# Shaping a minibinder for a DUF4431 domain-containing protein

A histidine stands out on one loop of the target, a DUF4431 domain-containing protein from Chromobacteriaceae. A 72-residue minibinder meets this histidine with both its third strand and its first helix. The strand also pairs with the target's backbone, while the helix runs across the neighbouring surface.

Target sequence: MSVTSAMAFDVQYGKMTGLVGTLVDQKGMDCCTNGKEKMITFPALKLDMPINVSPANNQDPDMDEMPEQGIKLMQLVLKDRDQWQAFKRWKGKRARVQCALFHATTGHHLTPVLCDVSDIRAP

Starting binder sequence: MKVEVYAKGKELTIIVETSKGRVEFRSRRKKPVDRKSFKKLVKYEVLYVFSYLEGEGILDPEVKALLEELLQ

Predicted complex (target, then binder):
């Protein structure tokens, strides 16, 4: 059997992707809310395995969907009370997060690749 | 309650008036916000605004509905 060195999983922007890692609070510099740059704490997924992210069939030029290699940490976008409660319940623990991945486009995006969360469950 | 969105040059602004007050979200890009990119960029900023307001416990149902209209 040949030895295969797996550096990271290959995934695509905009595709629903299940990713496993540890849910954590991370600190980063946000710009701007109420006119201020501010160190904030944001919800994140620290991946078990790094990912390489690329555009699907076509790049979306509106979103600056630059390929990214070796991504290990992703800011989570939590869109409602249920998602926030799930994040809080799983914080510090391994979880499987269903993500639609997108690339950072603004100063509110604190990691190069973000996860638009649809579900958080056991790994 | 009200949500306003506008762009000027490289800066996208969303202003939200909630039951607890007014919050302004300003973000700066490397490229100017143009008419072709506006809707998509607003979509991703609105996703951040959802996350922020819910995390702060100030996402009123009326504000949520207005933000959802921006995603269309």
């Amino acid at each position: 059997m040949s030895v295969t060195s797996a550096m990271a999983f290959d995934v695509q922007y905009g595709k629903m992707t299940g990713l496993v890692g540890t849910l954590v609070d991370q600190k980063g510099m946000d710009c701007c809310t109420n006119g201020k740059e501010k160190m904030i704490t944001f919800p994140a997924l620290k991946l078990d395995m790094p990912i390489n992210v690329s555009p699907a069939n076509n790049q979306d030029p509106d979103m600056d969907e630059m390929p990214e290699q070796g991504i290990k940490l992703m800011q989570l976008v939590l869109k409602d009370r249920d998602q926030w409660q799930a994040f809080k319940r799983w914080k510090g623990k391994r979880a499987r997060v269903q993500c639609a991945l997108f690339h950072a486009t603004t100063g509110h995006h604190l990691t190069p690749v973000l996860c638009d969360v649809s579900d958080i469950r056991a790994p | 309650m009200k949500v306003e969105v506008y762009a000027k040059g490289k800066e996208l602004t969303i202003i939200v008036e909630t039951s607890k007050g007014r919050v302004e979200f300003r973000s700066r890009r490397k490229k100017p916000v143009d008419r072709k990119s506006f809707k998509k960029l607003v979509k991703y900023e609105v996703l951040y605004v959802f996350s922020y307001l819910e995390g702060e416990g100030i996402l009123d149902p009326e504000v949520k509905a207005l933000l959802e209209e921006l995603l269309q």

Every structure and binding outcome here is a computed prediction, with no experimental measurement behind it. Each round applies one or two mutations to the current lead, the highest-ranked design so far, and compares the variant with it.

## The histidine loop and its surroundings

Round 1. What does E45L, in the binder's first helix, do to the starting design?

Prediction: It is expected to help greatly. Binder E45 lies against target H108 and hydrogen bonds to both H108 and T106. Leucine gives up those bonds but keeps the contact with the histidine. Elsewhere, binder F25 settles against H108, binder L47 reaches target D116, and binder K40 forms a salt bridge with target E65. Burying a carboxylate is costly, and here the hydrogen bonds probably do not repay that cost. E45L is carried forward.

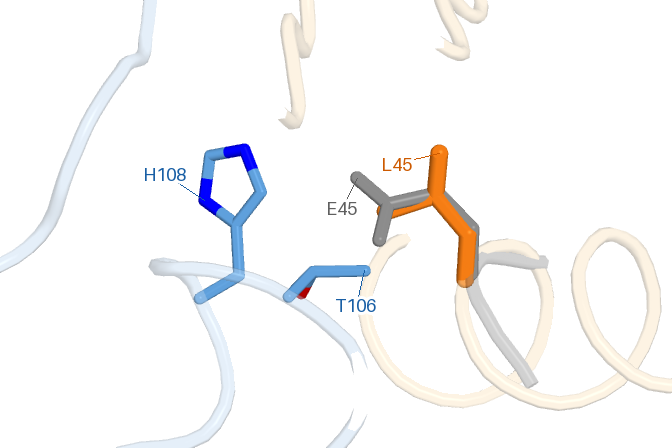
E45L beside target T106 and H108, with the old side chain in gray, the new one in orange and target residues in blue. Throughout, dashed lines are the polar contacts of just the one model drawn; the discussion ignores those that don't recur across predictions.

Round 2. How does the binder fare with E24T in its third strand and Y44K in its first helix?

Prediction: It ranks far lower than the current lead. Binder T24 keeps the backbone hydrogen bonds that E24 makes with target N34. Binder Y44 rests on target F102, and its backbone bonds to target H109. Lysine loses that bond, instead touching target M63, F102 and T105 and bonding to the backbone of H103. Among other shifts, binder D34 comes close to the like-charged target D62. Losing the aromatic ring may matter, but this pair cannot separate the two mutations.

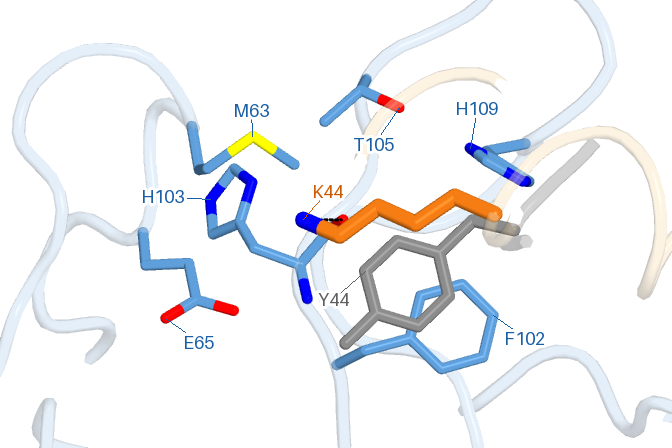
Y44K among target M63, F102, H103, T105 and H109.

## Along the binder's first helix

Round 3. What happens when S51V and E54Y are made together, farther along the helix?

Prediction: The variant is a much poorer predicted binder. In the current lead, binder S51 fits against target V77 and L78, with hydrogen bonds from its hydroxyl to the L78 backbone and from its own backbone to target W84. Binder E54 lies across target D80, R81 and W84. Valine has no hydroxyl, and tyrosine replaces a charge with a bulky ring. Either could disturb the fit, but the variant cannot be placed reliably on the target, so its contacts are unknown.

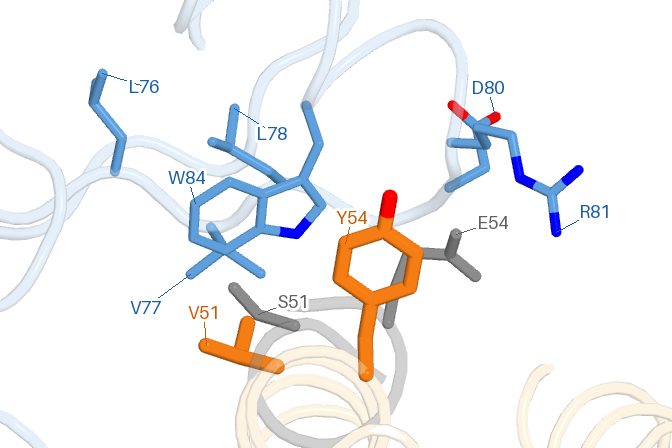
S51V and E54Y near target V77, L78, D80, R81 and W84.

Round 4. Where does a variant with V23I in the third strand and F50Y in the helix rank?

Prediction: It ranks far lower. Binder position 23 only grazes target T33 and N34 with either side chain, and the ring at binder position 50 leans on target K79 with or without the hydroxyl. Binder L47 does lose its contact with target D116. These small differences do not explain so large a drop or show which mutation causes it.

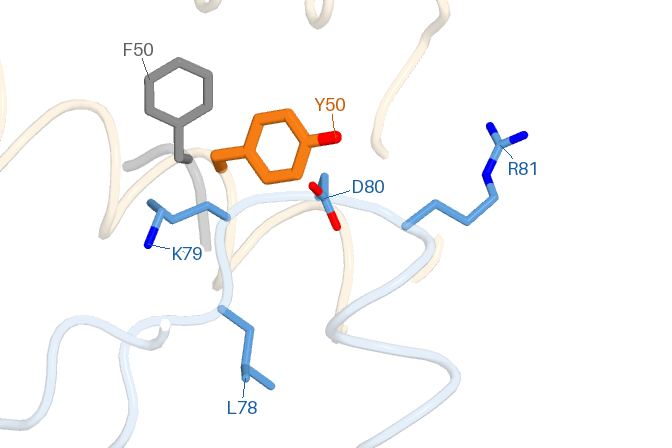
F50Y beside target L78, K79, D80 and R81.

Round 5. What follows from pairing the helix mutations Y44K and E54T?

Prediction: Together they are expected to hurt badly. Binder K44 touches target M63 and F102 but lacks the backbone bond to H109. Binder T54 still meets target D80 and W84, yet loses glutamate's contact with R81 and its hydrogen bond to that residue's backbone. Binder L41 and L47 also part from target T105 and D116, respectively. With contacts lost at both mutated sites, neither can be singled out.

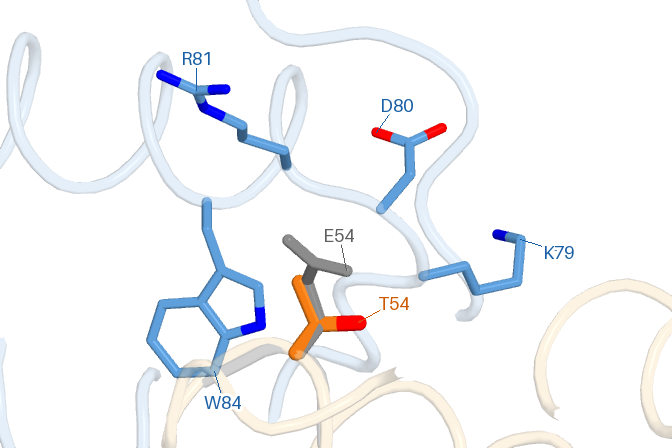
E54T next to target K79, D80, R81 and W84.

Round 6. How does Y44R perform alone?

Prediction: This is a far poorer predicted binder. Arginine lies against target M63 and F102 and forms a salt bridge with target E65, while binder K40 switches from E65 to target D60. The backbone bond to target H109 disappears, as do the contacts of binder L41 with target T105 and binder L47 with target D116. As both lysine variants also suggest, an aromatic ring seems to suit the surface by F102 better than a flexible, charged chain.

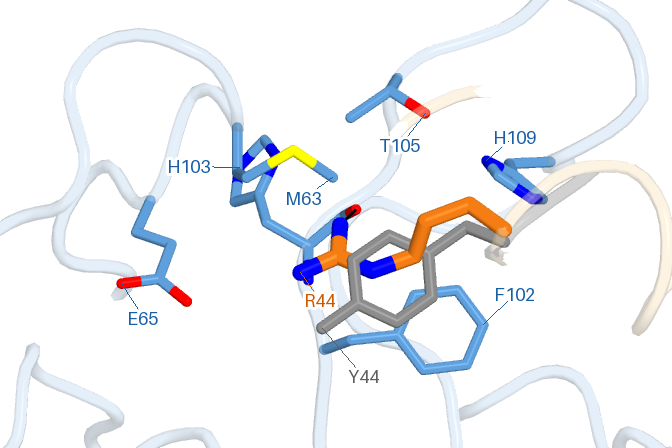
Y44R with target M63, E65, F102, T105 and H109.

Round 7. What is the effect of S51M in the helix?

Prediction: The design ranks much lower. Methionine keeps serine's contacts with target V77 and L78 and the backbone bond to W84, and adds packing against target P43 and W84. However, it cannot replace the hydroxyl's bond to the L78 backbone, and binder L47 loses touch with target K79. The likely lesson, consistent with the variant containing S51V, is that a small hydrogen-bonding side chain is worth more here than extra nonpolar surface.

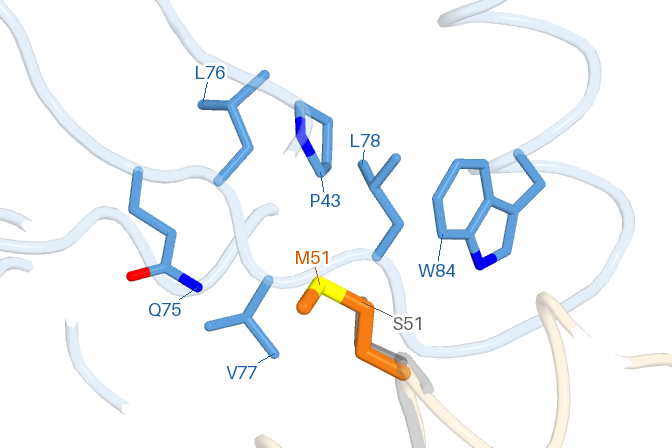
S51M amid target P43, V77, L78 and W84.

Round 8. Does L47F, in the middle of the helix, change predicted binding?

Prediction: It is expected to hurt considerably. Binder L47 sits against target K79 and D116. Phenylalanine keeps D116 but exchanges K79 for target V77, and the salt bridge from binder K40 to target E65 is lost. Both side chains are hydrophobic, so shape is the probable issue: a broad, rigid ring may keep the helix from seating as before.

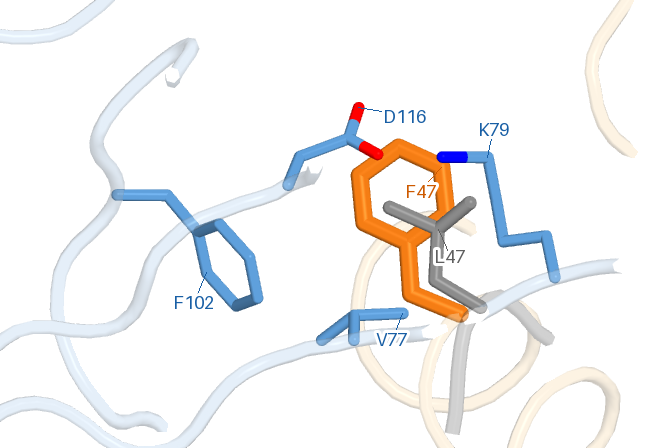
L47F near target V77, K79, F102 and D116.

## The paired strand and the acidic loop

Round 9. What does the strand mutation E24T do by itself?

Prediction: It makes a poorer predicted binder. The backbone hydrogen bonds to target N34 remain, so the contacts offer no explanation. The drop is smaller than in round 2, which suggests that Y44K adds to the damage there.

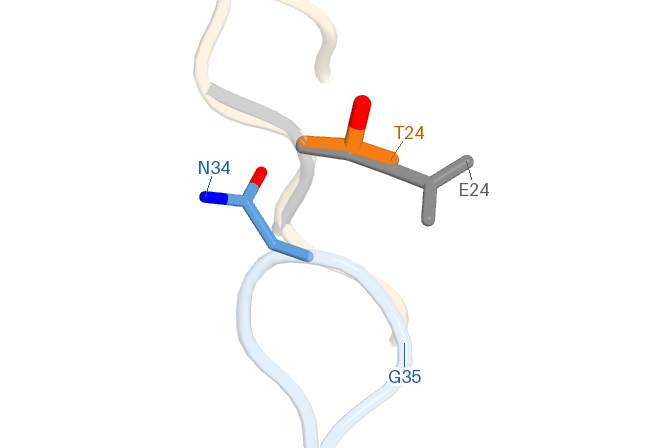
E24T alongside target N34 and G35.

Round 10. How do D34S, in a binder loop, and K40N, in the helix, fare together?

Prediction: The pair ranks higher. Binder D34 has no steady partner on the target, whereas serine hydrogen bonds to target D62. Binder N40 gives up lysine's salt bridge with target E65 and rests on M63. Nearby, binder R29 and K31 bond to the backbones of target D62 and P61, respectively, and binder S37 meets D62. Removing a negative charge plausibly eases the approach to this acidic loop, though neither mutation is tested alone. Both join E45L in the current lead.

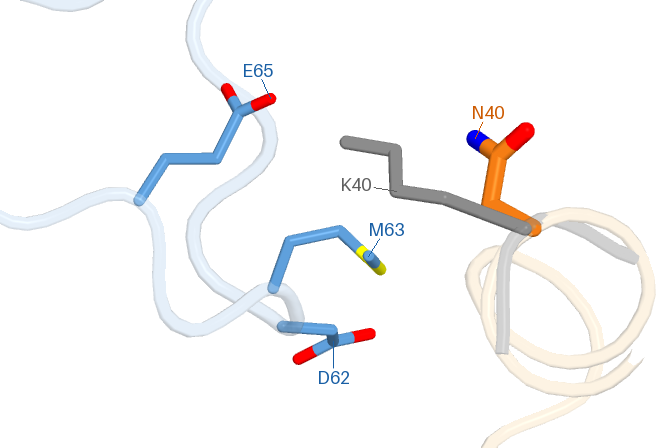
K40N beside target D62, M63 and E65.

## Around target K79 and R81

Round 11. What comes of F50L in the helix?

Prediction: It is expected to help. Binder F50 presses against target K79, while leucine only brushes target L78 and K79. Farther away, binder F25 gains a contact with target T33. The smaller side chain may let the rest of the binder settle better, although the local contacts do not explain the gain. F50L is kept in the current lead.

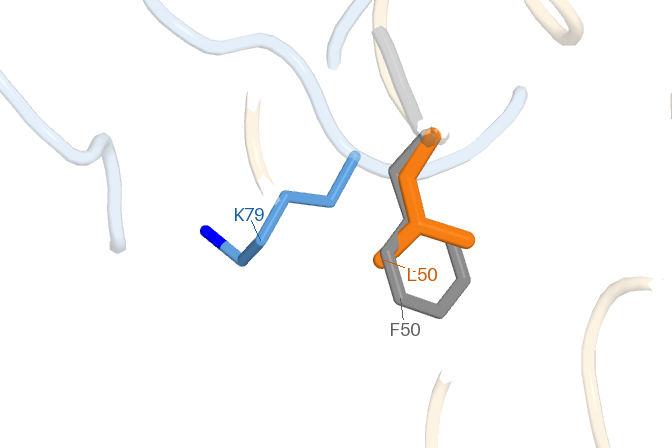
F50L next to target K79.

Round 12. How does the current lead respond to E54P in the helix?

Prediction: It becomes a much poorer predicted binder. In this lead, binder E54 lies against target D80, R81 and W84 and forms a salt bridge with R81. The proline variant has no dependable modelled position on the target. Proline removes the charge and lacks the amide hydrogen used in helical bonding, and either could contribute.

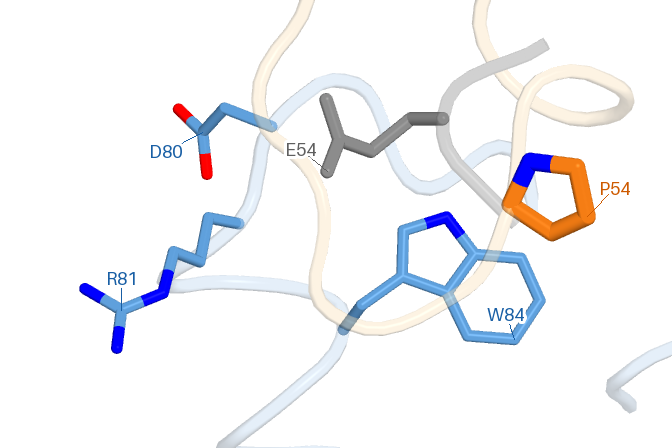
E54P with target D80, R81 and W84.

Round 13. Where does the helix mutation L47I leave the design?

Prediction: The ranking is about the same. Leucine and isoleucine both touch target V77, K79, F102 and D116, and a new salt bridge from binder K31 to target D64 brings no clear benefit. Set beside L47F, this suggests room for a medium aliphatic side chain with either branching pattern. The current lead retains L47.

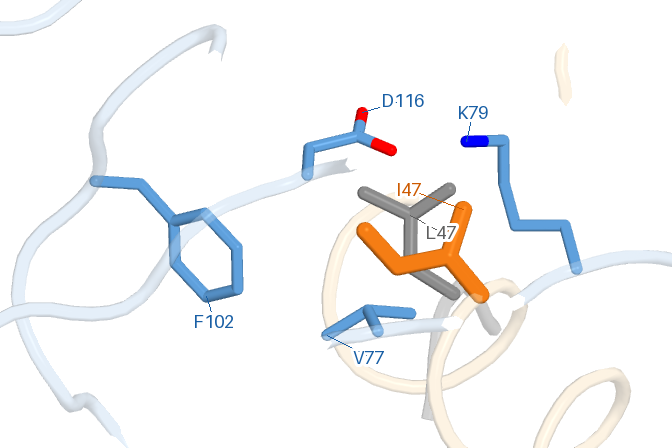
L47I among target V77, K79, F102 and D116.

Round 14. What does E54D do in the helix?

Prediction: The variant ranks far lower. Its placement on the target is too uncertain for contacts to be read. Aspartate keeps the negative charge but is one methylene shorter, so it may be unable to pair with target R81 while lying against D80 and W84. It also favors helices less. Together with the tyrosine, threonine and proline variants, this points to a need for glutamate's particular reach and shape, beyond charge alone.

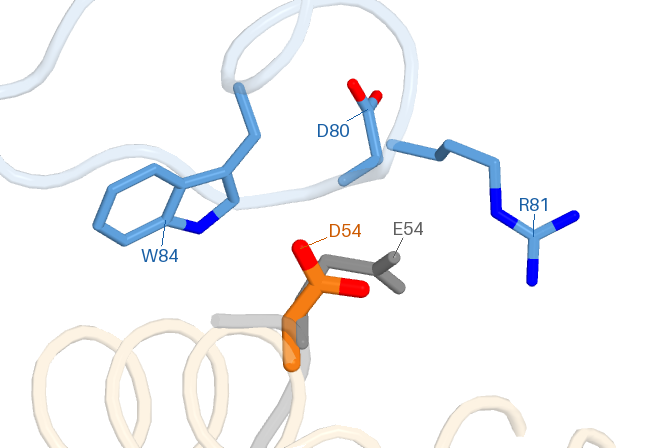
E54D near target D80, R81 and W84.

## The helix flanks and the strand face

Round 15. What results from N40V in the helix together with L59W in a binder loop?

Prediction: The combination is expected to hurt. Binder V40 touches target M63, as asparagine does. Binder L59 skims target K79, whereas tryptophan finds no lasting contact. Valine's weak preference for helices or an exposed tryptophan could play a part, but the contacts change too little to say.

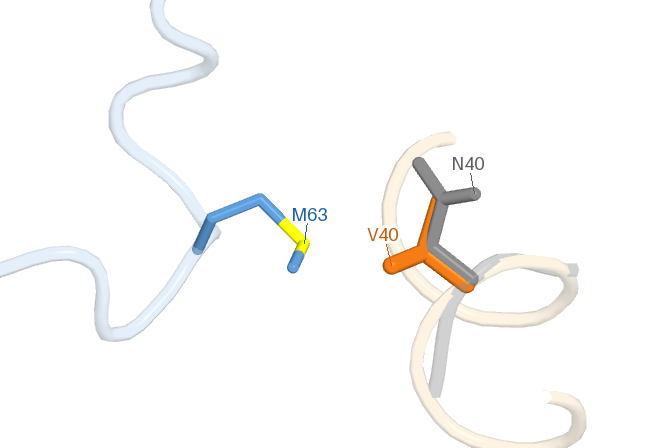
N40V beside target M63.

Round 16. How does F25L, in the third strand, compare with the current lead?

Prediction: It is a poorer predicted binder. Binder F25 spans target T33 and H108. Leucine reaches only H108, and binder L45 loses its own contact with that histidine. The larger ring probably supports the whole cluster around H108, so F25 stays.

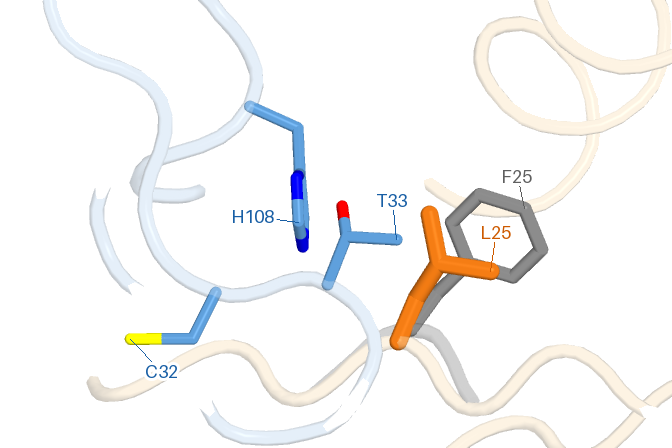
F25L with target C32, T33 and H108.

## The whole interface

The best design overall is the lead from round 11, carrying D34S, K40N, E45L and F50L. It ranks far higher than the start, and its interface is modelled with confidence.

Final binder sequence: MKVEVYAKGKELTIIVETSKGRVEFRSRRKKPVSRKSFKNLVKYLVLYVLSYLEGEGILDPEVKALLEELLQ

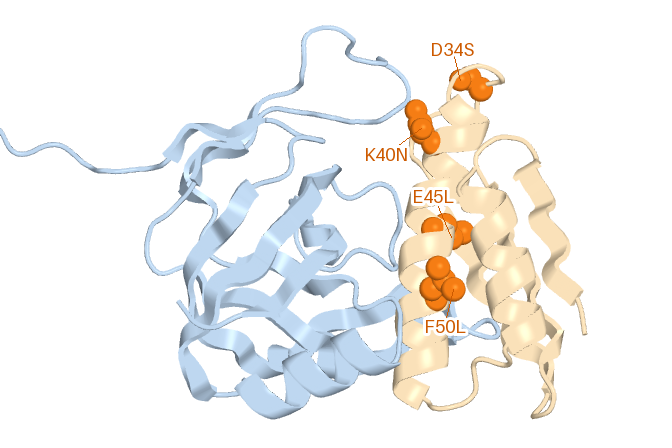
The final complex, with the target in pale blue, the binder in pale orange and the side chains that differ from the start as orange spheres.

The predictions favor a binder that surrounds target H108 with uncharged, largely nonpolar side chains: an aromatic F25, leucine rather than glutamate at 45, and Y48, which is never varied here. The backbones of binder E24 and R26 pair with target N34 and C32, with glutamate preferred to threonine at 24. Facing the target's acidic loop, binder S34 and N40 are favored as a pair, accompanied by polar contacts from binder R29 and K31.

Along the binder's helix, the predictions favor an aromatic Y44 over a positive charge, leucine or isoleucine over phenylalanine at 47, and leucine over a ring at 50. They also favor a small, hydrogen-bonding S51 by the target's L78 backbone and a full-length E54 against target R81 and W84. The changes to avoid at that end are added bulk at binder position 51 and a shorter side chain or proline at 54.